The target is a DUF86 domain-containing protein from Methanomicrobiales, or possibly one domain of it. The binding site is mostly helical, with an adjoining loop, and mixes hydrophobic side chains with charged ones, chiefly acidic.

Target sequence: MNSRDVAYLKHILEAISYIEDFSEKIGSADELKSHPLERAGIERMLTIIGEAAKNISPDMRKEFSNLPWREITGMRDKIMHHYFGVDYEAVYETVIHDIPELKKEIAGILKELEK

The binder is a nanobody, numbered sequentially rather than by an antibody scheme.

Starting sequence: QVQLQESGGGLVAAGGSLRLSCAASGNSFRFLTFGWYRQAPGKERELVASITSYGRTNYADSVKGRFTISRDNAKNTVYLAMASLKPEDTAVYYCAARYGLGLEGPLNRPSDYDYWGQGTQVTVSS

A model of the two together, with the target as the first chain:
Amino acid sequence: MNSRDVAYLKHILEAISYIEDFSEKIGSADELKSHPLERAGIERMLTIIGEAAKNISPDMRKEFSNLPWREITGMRDKIMHHYFGVDYEAVYETVIHDIPELKKEIAGILKELEK
Amino acid sequence: QVQLQESGGGLVAAGGSLRLSCAASGNSFRFLTFGWYRQAPGKERELVASITSYGRTNYADSVKGRFTISRDNAKNTVYLAMASLKPEDTAVYYCAARYGLGLEGPLNRPSDYDYWGQGTQVTVSS
């Protein structure tokens, strides 16, 4: 394990905290559609999570293989594929369902590394 | 890394009901998207139903209103409840899985799935 892996894991948690802030008062995909600034912020932070995950070492990803690293690292490309037909439902579902689980798992990894 | 095991198949009379189970082992179940496929003798494998990690479902037209896919994240199991069974439903039923995030939606092509079970036979008699 190297200190760069820990830094990237912390960057992921920071990006998640911004997503939580941007989505705090958004209760549906339709509501996300009417909040383009928050949506753009969420999409940017999802991209940052994907890029940070790509920089985490293969050894770390292998050790914590219970996370879907391939899909996490691919989030930027998935967002770009929605460019002209933005799927607000898919973005909203990611925020509501995937992000809390990702937060829990990343925080758990960091806690294990402090021992 | 994911291993899938189907169960619950068997012989059932037309109009009857059956529930298939797919137990998943290995890495985190909550990030898995599942599909049920079936293959009758001499036919290609076809989608029956799919369910995302967060519960969004899709069904083949031939089973809508009769079959229900569901998941139990606490038991790491996906179910296919089959009602009003017809002889045409006779096939080997396969559970399939892939890791997926909400951005992907339901997955409907066999090539979208990375992990497959061995299958369970369902035979519907007239």

Nothing here was measured: all structures and effects on binding are computed. Each design is compared with the parent, the best design up to that point.

L103E, in CDR3, is predicted to destabilize the complex. The leucine lies against target M75, K78, A90 and V91, and its backbone hydrogen-bonds to target T94. The variant cannot be placed reliably, but burying a carboxylate in this largely nonpolar patch would be costly, even with a lysine nearby.

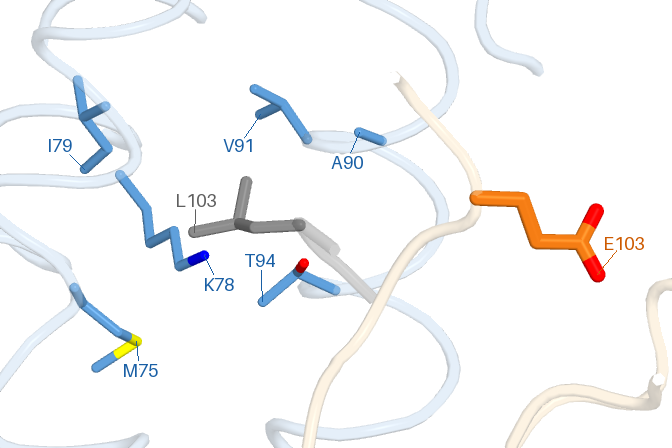
L103E overlaid on the parent's pose near target M75, K78 and V91, with the old side chain gray, the new one orange and target residues blue. In every panel, a dashed line is a polar contact in that particular model; the discussion ignores those that don't recur across predictions.

R30G+Y54D is predicted to be deleterious. In the parent, R30 of CDR1 forms a salt bridge with target E101, and Y54 of CDR2 rests on target E93 and H97. The variant's pose is uncertain. Losing the arginine's charge or trading the ring for an acid beside an acid could each explain the result.

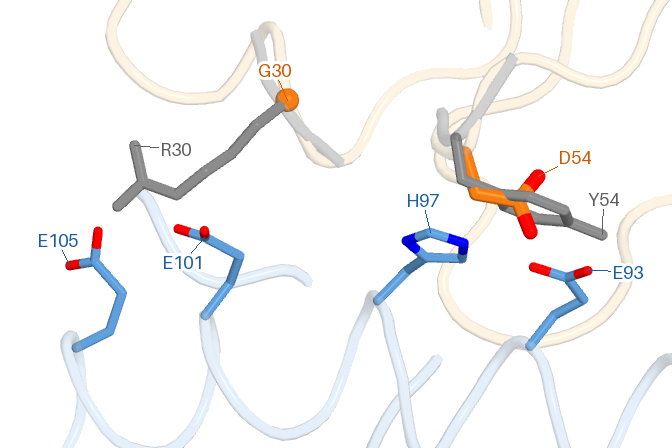
R30G+Y54D overlaid on the parent's pose, with target E93, H97 and E101.

With R56N, in CDR2, predicted binding is reduced. The arginine touches target E89, and no dependable pose emerges for its replacement. A long, positive side chain probably suits this acidic region better than a short, neutral one.

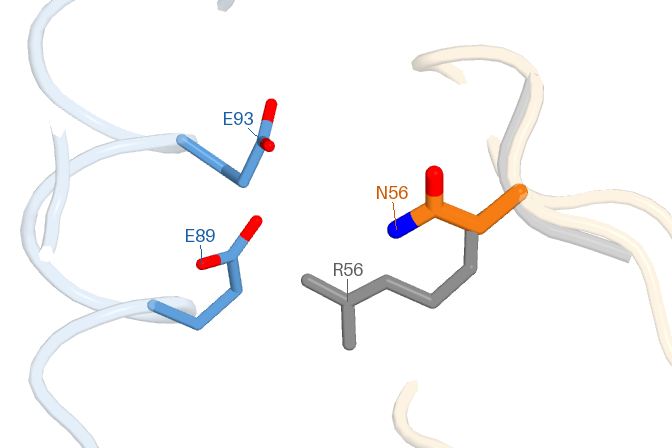
R56N overlaid on the parent's pose, with target E89 and E93.

Y99F, in CDR3, is predicted to be beneficial and becomes the parent. Both rings sit against target P68 and E71, and binder F31 now also reaches target E105. The tyrosine hydroxyl shows no hydrogen bond to the target, so removing it may avoid burying an unpaired polar group.

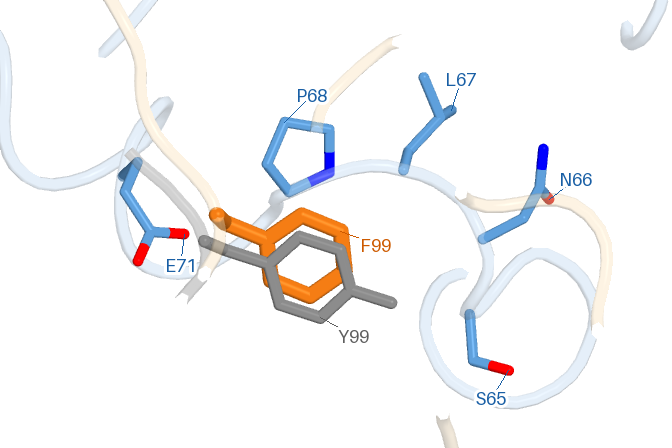
Y99F beside target P68 and E71.

G102L, in CDR3, is predicted to diminish binding. The glycine backbone hydrogen-bonds to target D98, which brings the loop close to the helix. The variant has no trustworthy pose, and leucine may be too bulky for that gap.

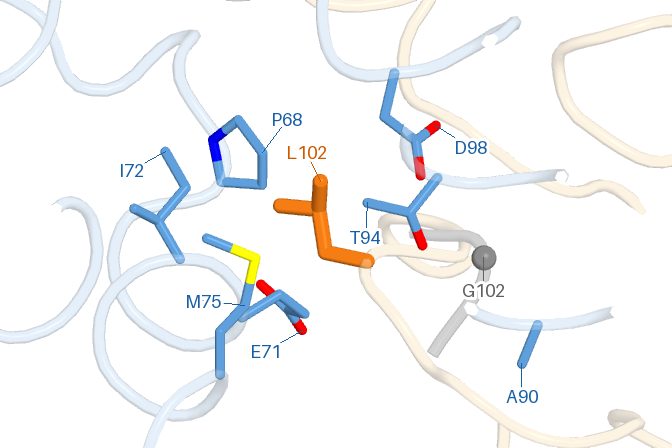
G102L overlaid on the parent's pose, with target A90, T94 and D98.

S28N+Y54W+G102A is predicted to stabilize the complex, and all three changes carry forward. In CDR1, N28 preserves the serine's hydrogen bond to the target N66 backbone. W54 still covers target E93 and H97 and adds a hydrogen bond to E93, something its indole NH can supply. A102 keeps the bond to target D98 while gaining contact with target E93 and T94, although binder L103 loses its bond to T94. The larger ring and added methyl plausibly improve the fit, but their contributions cannot be separated.

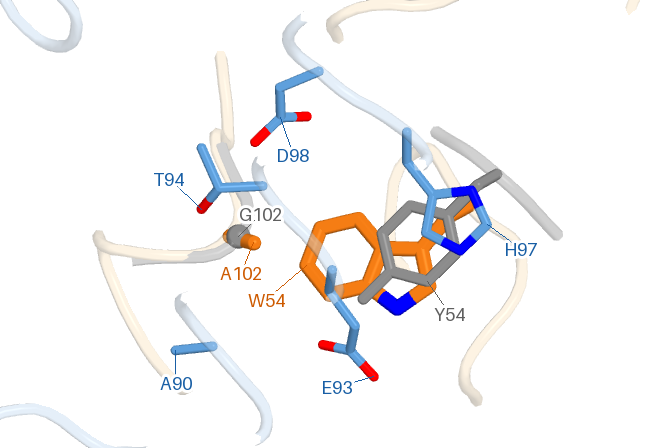
Y54W and G102A among target E93, T94, H97 and D98.

F99N+A102S+E104N, all in CDR3, is predicted to be harmful. F99 spans target N66, P68 and E71, whereas asparagine reaches only P68. N104 stays against target E71 but gives up the glutamate's salt bridge with target K78. S102 adds a hydrogen bond to target D98, apparently too little to offset the losses.

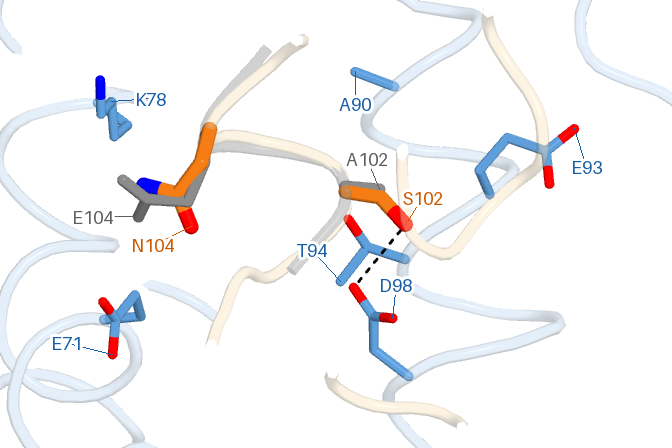
A102S and E104N with target E71, K78, T94 and D98.

Predicted binding is sharply reduced by W54I+R56K+R98S. In the parent, W54 hydrogen-bonds to target E93, R56 forms a salt bridge with that same glutamate, and R98 of CDR3 forms one with target E71. Lysine retains a charge, but isoleucine has no side-chain donor and serine cannot form a salt bridge. With no reliable pose, the cause cannot be narrowed to one change.

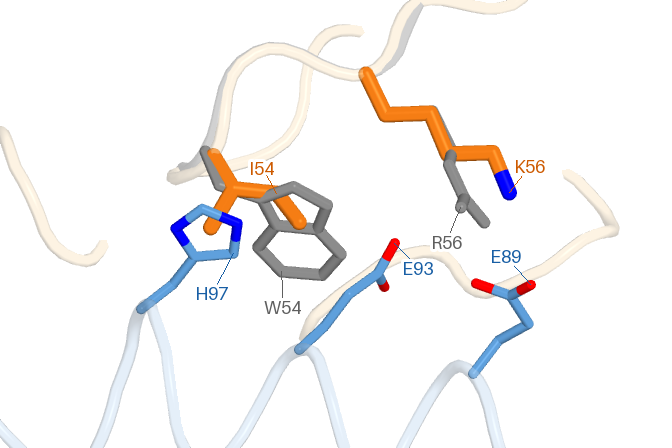
W54I and R56K overlaid on the parent's pose, with target E89, E93 and H97.

A102G+L103I is predicted to be strongly deleterious. The parent's A102 touches target E93 and T94, while L103 nestles among target M75, K78, I79 and A90. The variant's placement is doubtful. Since earlier parents accommodate glycine, suspicion falls on isoleucine, whose branch next to the backbone may fit poorly, though the lost methyl could also matter.

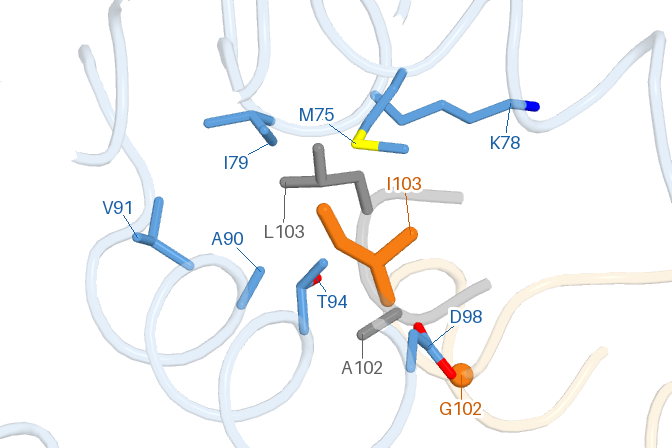
A102G+L103I with target M75, I79, A90 and T94.

N27L, in CDR1, is predicted to boost binding and is kept. The asparagine rests on target N66, while leucine only grazes target S65 and N66. The benefit may be indirect: neighboring N28 now makes a backbone-to-backbone hydrogen bond with target N66 and also bonds to target E101. Meanwhile, binder R30 loses its salt bridge with E101 and binder F31 leaves target E105.

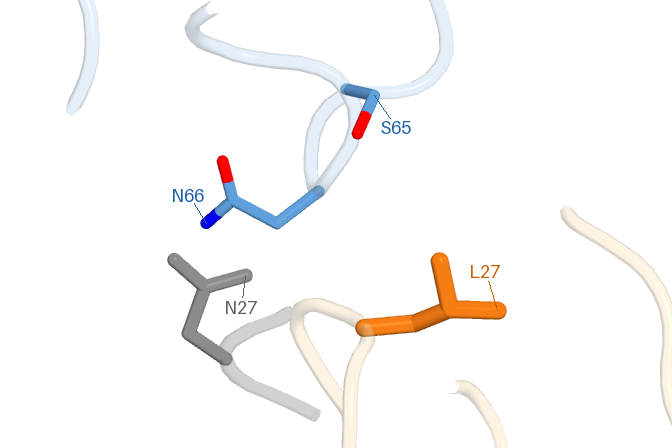
N27L beside target S65 and N66, with the earlier binder overlaid on the new pose.

A102L is predicted to destabilize the complex severely. Alanine fits against target A90, E93 and T94 with its backbone bonded to target D98, while the leucine variant finds no convincing pose. Together with G102L, this suggests room for only a small side chain.

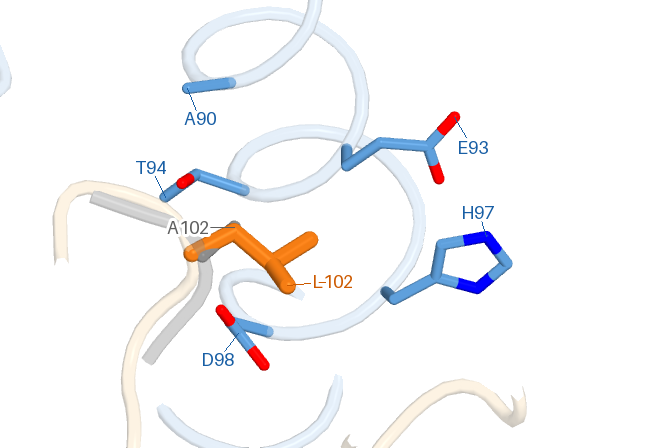
A102L among target A90, E93, T94 and D98.

S53T+F99L is predicted to diminish binding greatly. In CDR2, threonine turns the serine's marginal contact with target D98 into a hydrogen bond. L99 retains target N66 and P68 but loses the ring's contacts with target L67 and E71, and binder N28 loses its backbone-to-backbone bond with N66. Poorer coverage of this loop may outweigh the gains, which include a salt bridge from binder R56 to target D87.

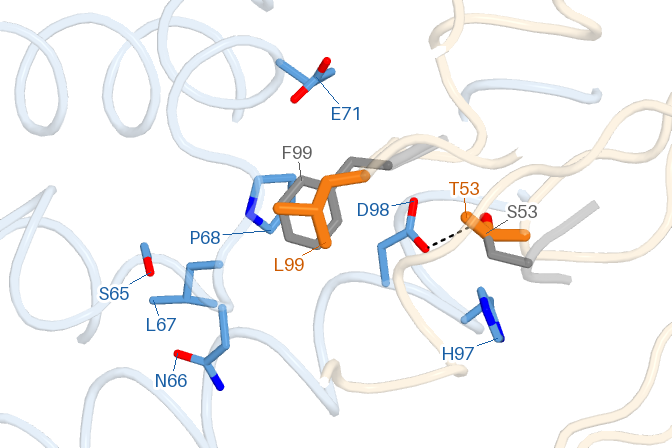
S53T+F99L with target N66, L67, P68, E71 and D98.

For L101I, in CDR3, predicted binding is reduced. Both isomers touch target E71 and D98, but isoleucine exchanges target I72 for M75. Binder L103 gains contact with target V91 and T94, while binder E104 comes close to the like-charged target E71. Lost reach or repulsion might be responsible, but these mixed shifts give no clear explanation.

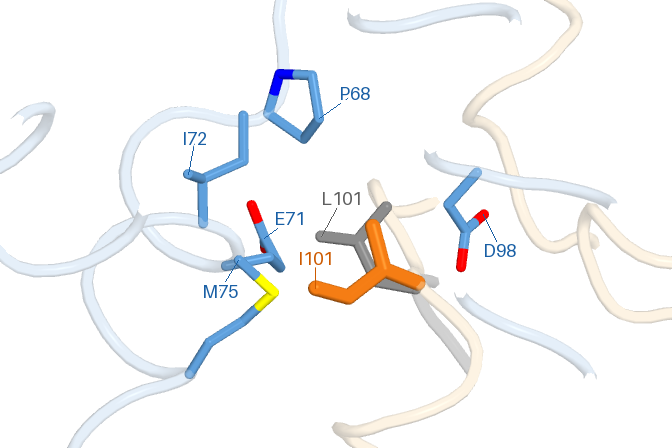
L101I with target E71, I72, M75 and D98.

F99T+E104Q is predicted to be deleterious. Threonine hydrogen-bonds to target R70 and E71, yet of the surface the ring covers, from target N66 to E71, it packs against only P68. Glutamine at 104 touches target E71 as glutamate does. Binder N28 again loses its backbone-to-backbone bond. New polar contacts seem a poor substitute for the aromatic ring.

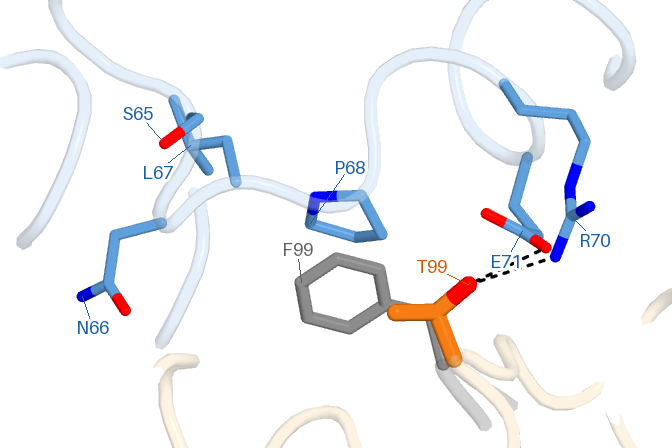
F99T beside target P68, R70 and E71.

F31G+S53T+A102S is predicted to be very harmful. In the parent, F31 of CDR1 bridges target L67, P68, E101 and L102, S53 brushes target D98, and A102 fits against the helix. The variant's pose is unresolved. Removing the phenyl ring would leave a sizable hydrophobic gap, but the other two changes also appear in earlier setbacks and may share the blame.

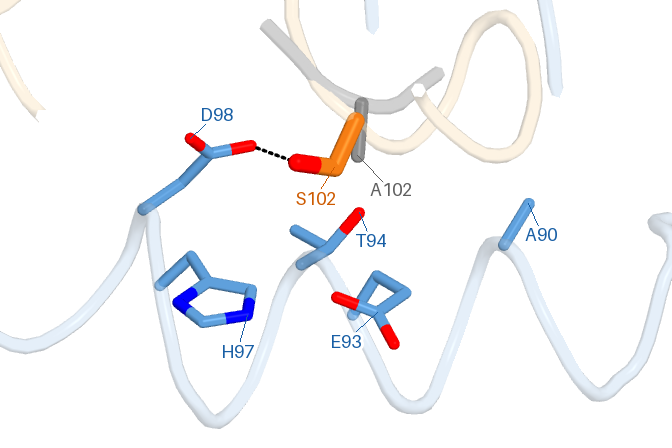
A102S with target A90, E93, T94 and D98.

R98L+L103V+D114Y, all in CDR3, is predicted to cut binding steeply. The changes remove the parent's salt bridges from R98 to target E71 and from D114 to target R70, and shorten the side chain lying on target M75 and I79. The variant cannot be positioned with confidence, and any of these losses could contribute.

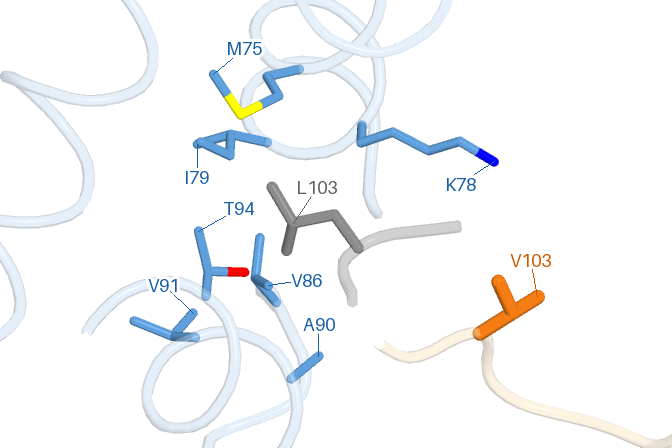
L103V overlaid on the parent's pose, with target M75, K78, I79 and A90.

E104L+L107V, both in CDR3, is predicted to be helpful and is adopted. The parent's E104 touches target E71, while leucine lies against both E71 and target K78, probably using their nonpolar stems without putting acid beside acid. Binder L101 picks up target M75, and binder L103 gains target V91 and its bond to T94, though binder A102 leaves target A90. Position 107 has no lasting target contact with either residue, so E104L is the likelier contributor, but it is not tested alone.

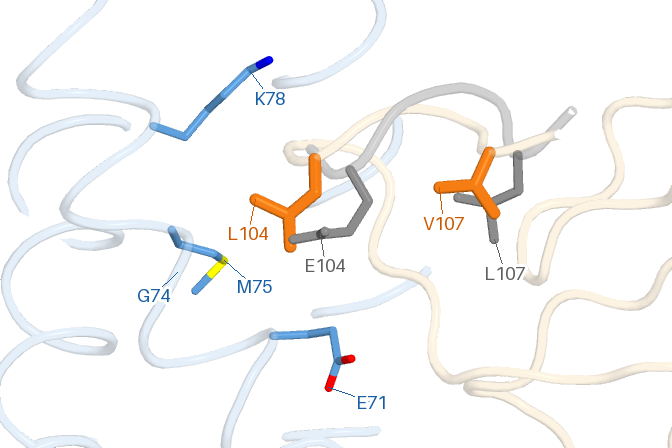
E104L+L107V, with target E71, M75 and K78.

This design is the best overall, combining N27L+S28N+Y54W+Y99F+G102A+E104L+L107V. Its predicted binding is far better than the start's, and its interface is modelled with confidence.

Final sequence: QVQLQESGGGLVAAGGSLRLSCAASGLNFRFLTFGWYRQAPGKERELVASITSWGRTNYADSVKGRFTISRDNAKNTVYLAMASLKPEDTAVYYCAARFGLALLGPVNRPSDYDYWGQGTQVTVSS

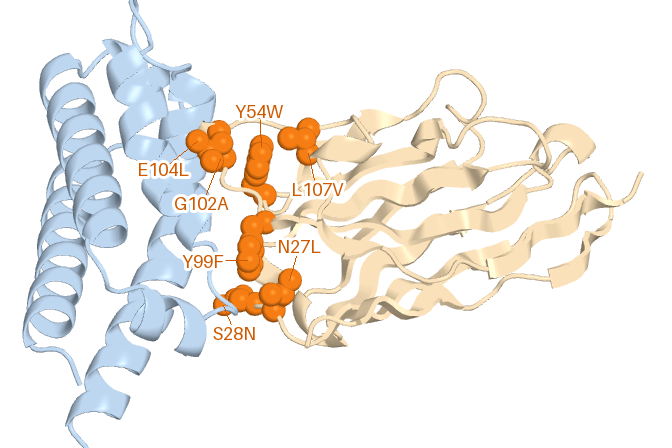
The whole final complex, with the target pale blue, the binder pale orange and side chains that differ from the start as orange spheres.

For this target, the predictions favor a hydrophobic CDR3 with a precise shape: leucine at 101 against target I72 and M75, leucine at 103 against target M75, I79 and V91, and probably leucine at 104 across target E71 and K78. Between them, position 102 is best kept small, with alanine's backbone bonded to target D98. Aromatic rings flank this core, with binder F31 and F99 over target L67 and P68, and binder W54 on target E93 and H97.

Polar contacts complete the favored interface. Binder N28 bonds to target N66, E101 and E105, while binder R98 and D114 pair with target E71 and R70. Arginine is also worth keeping at 56, near the acidic helix. The predictions argue against bulk at 102, an acid at 103, side chains branched next to the backbone at 101 or 103, and giving up aromatic packing, even when a new hydrogen bond comes in exchange.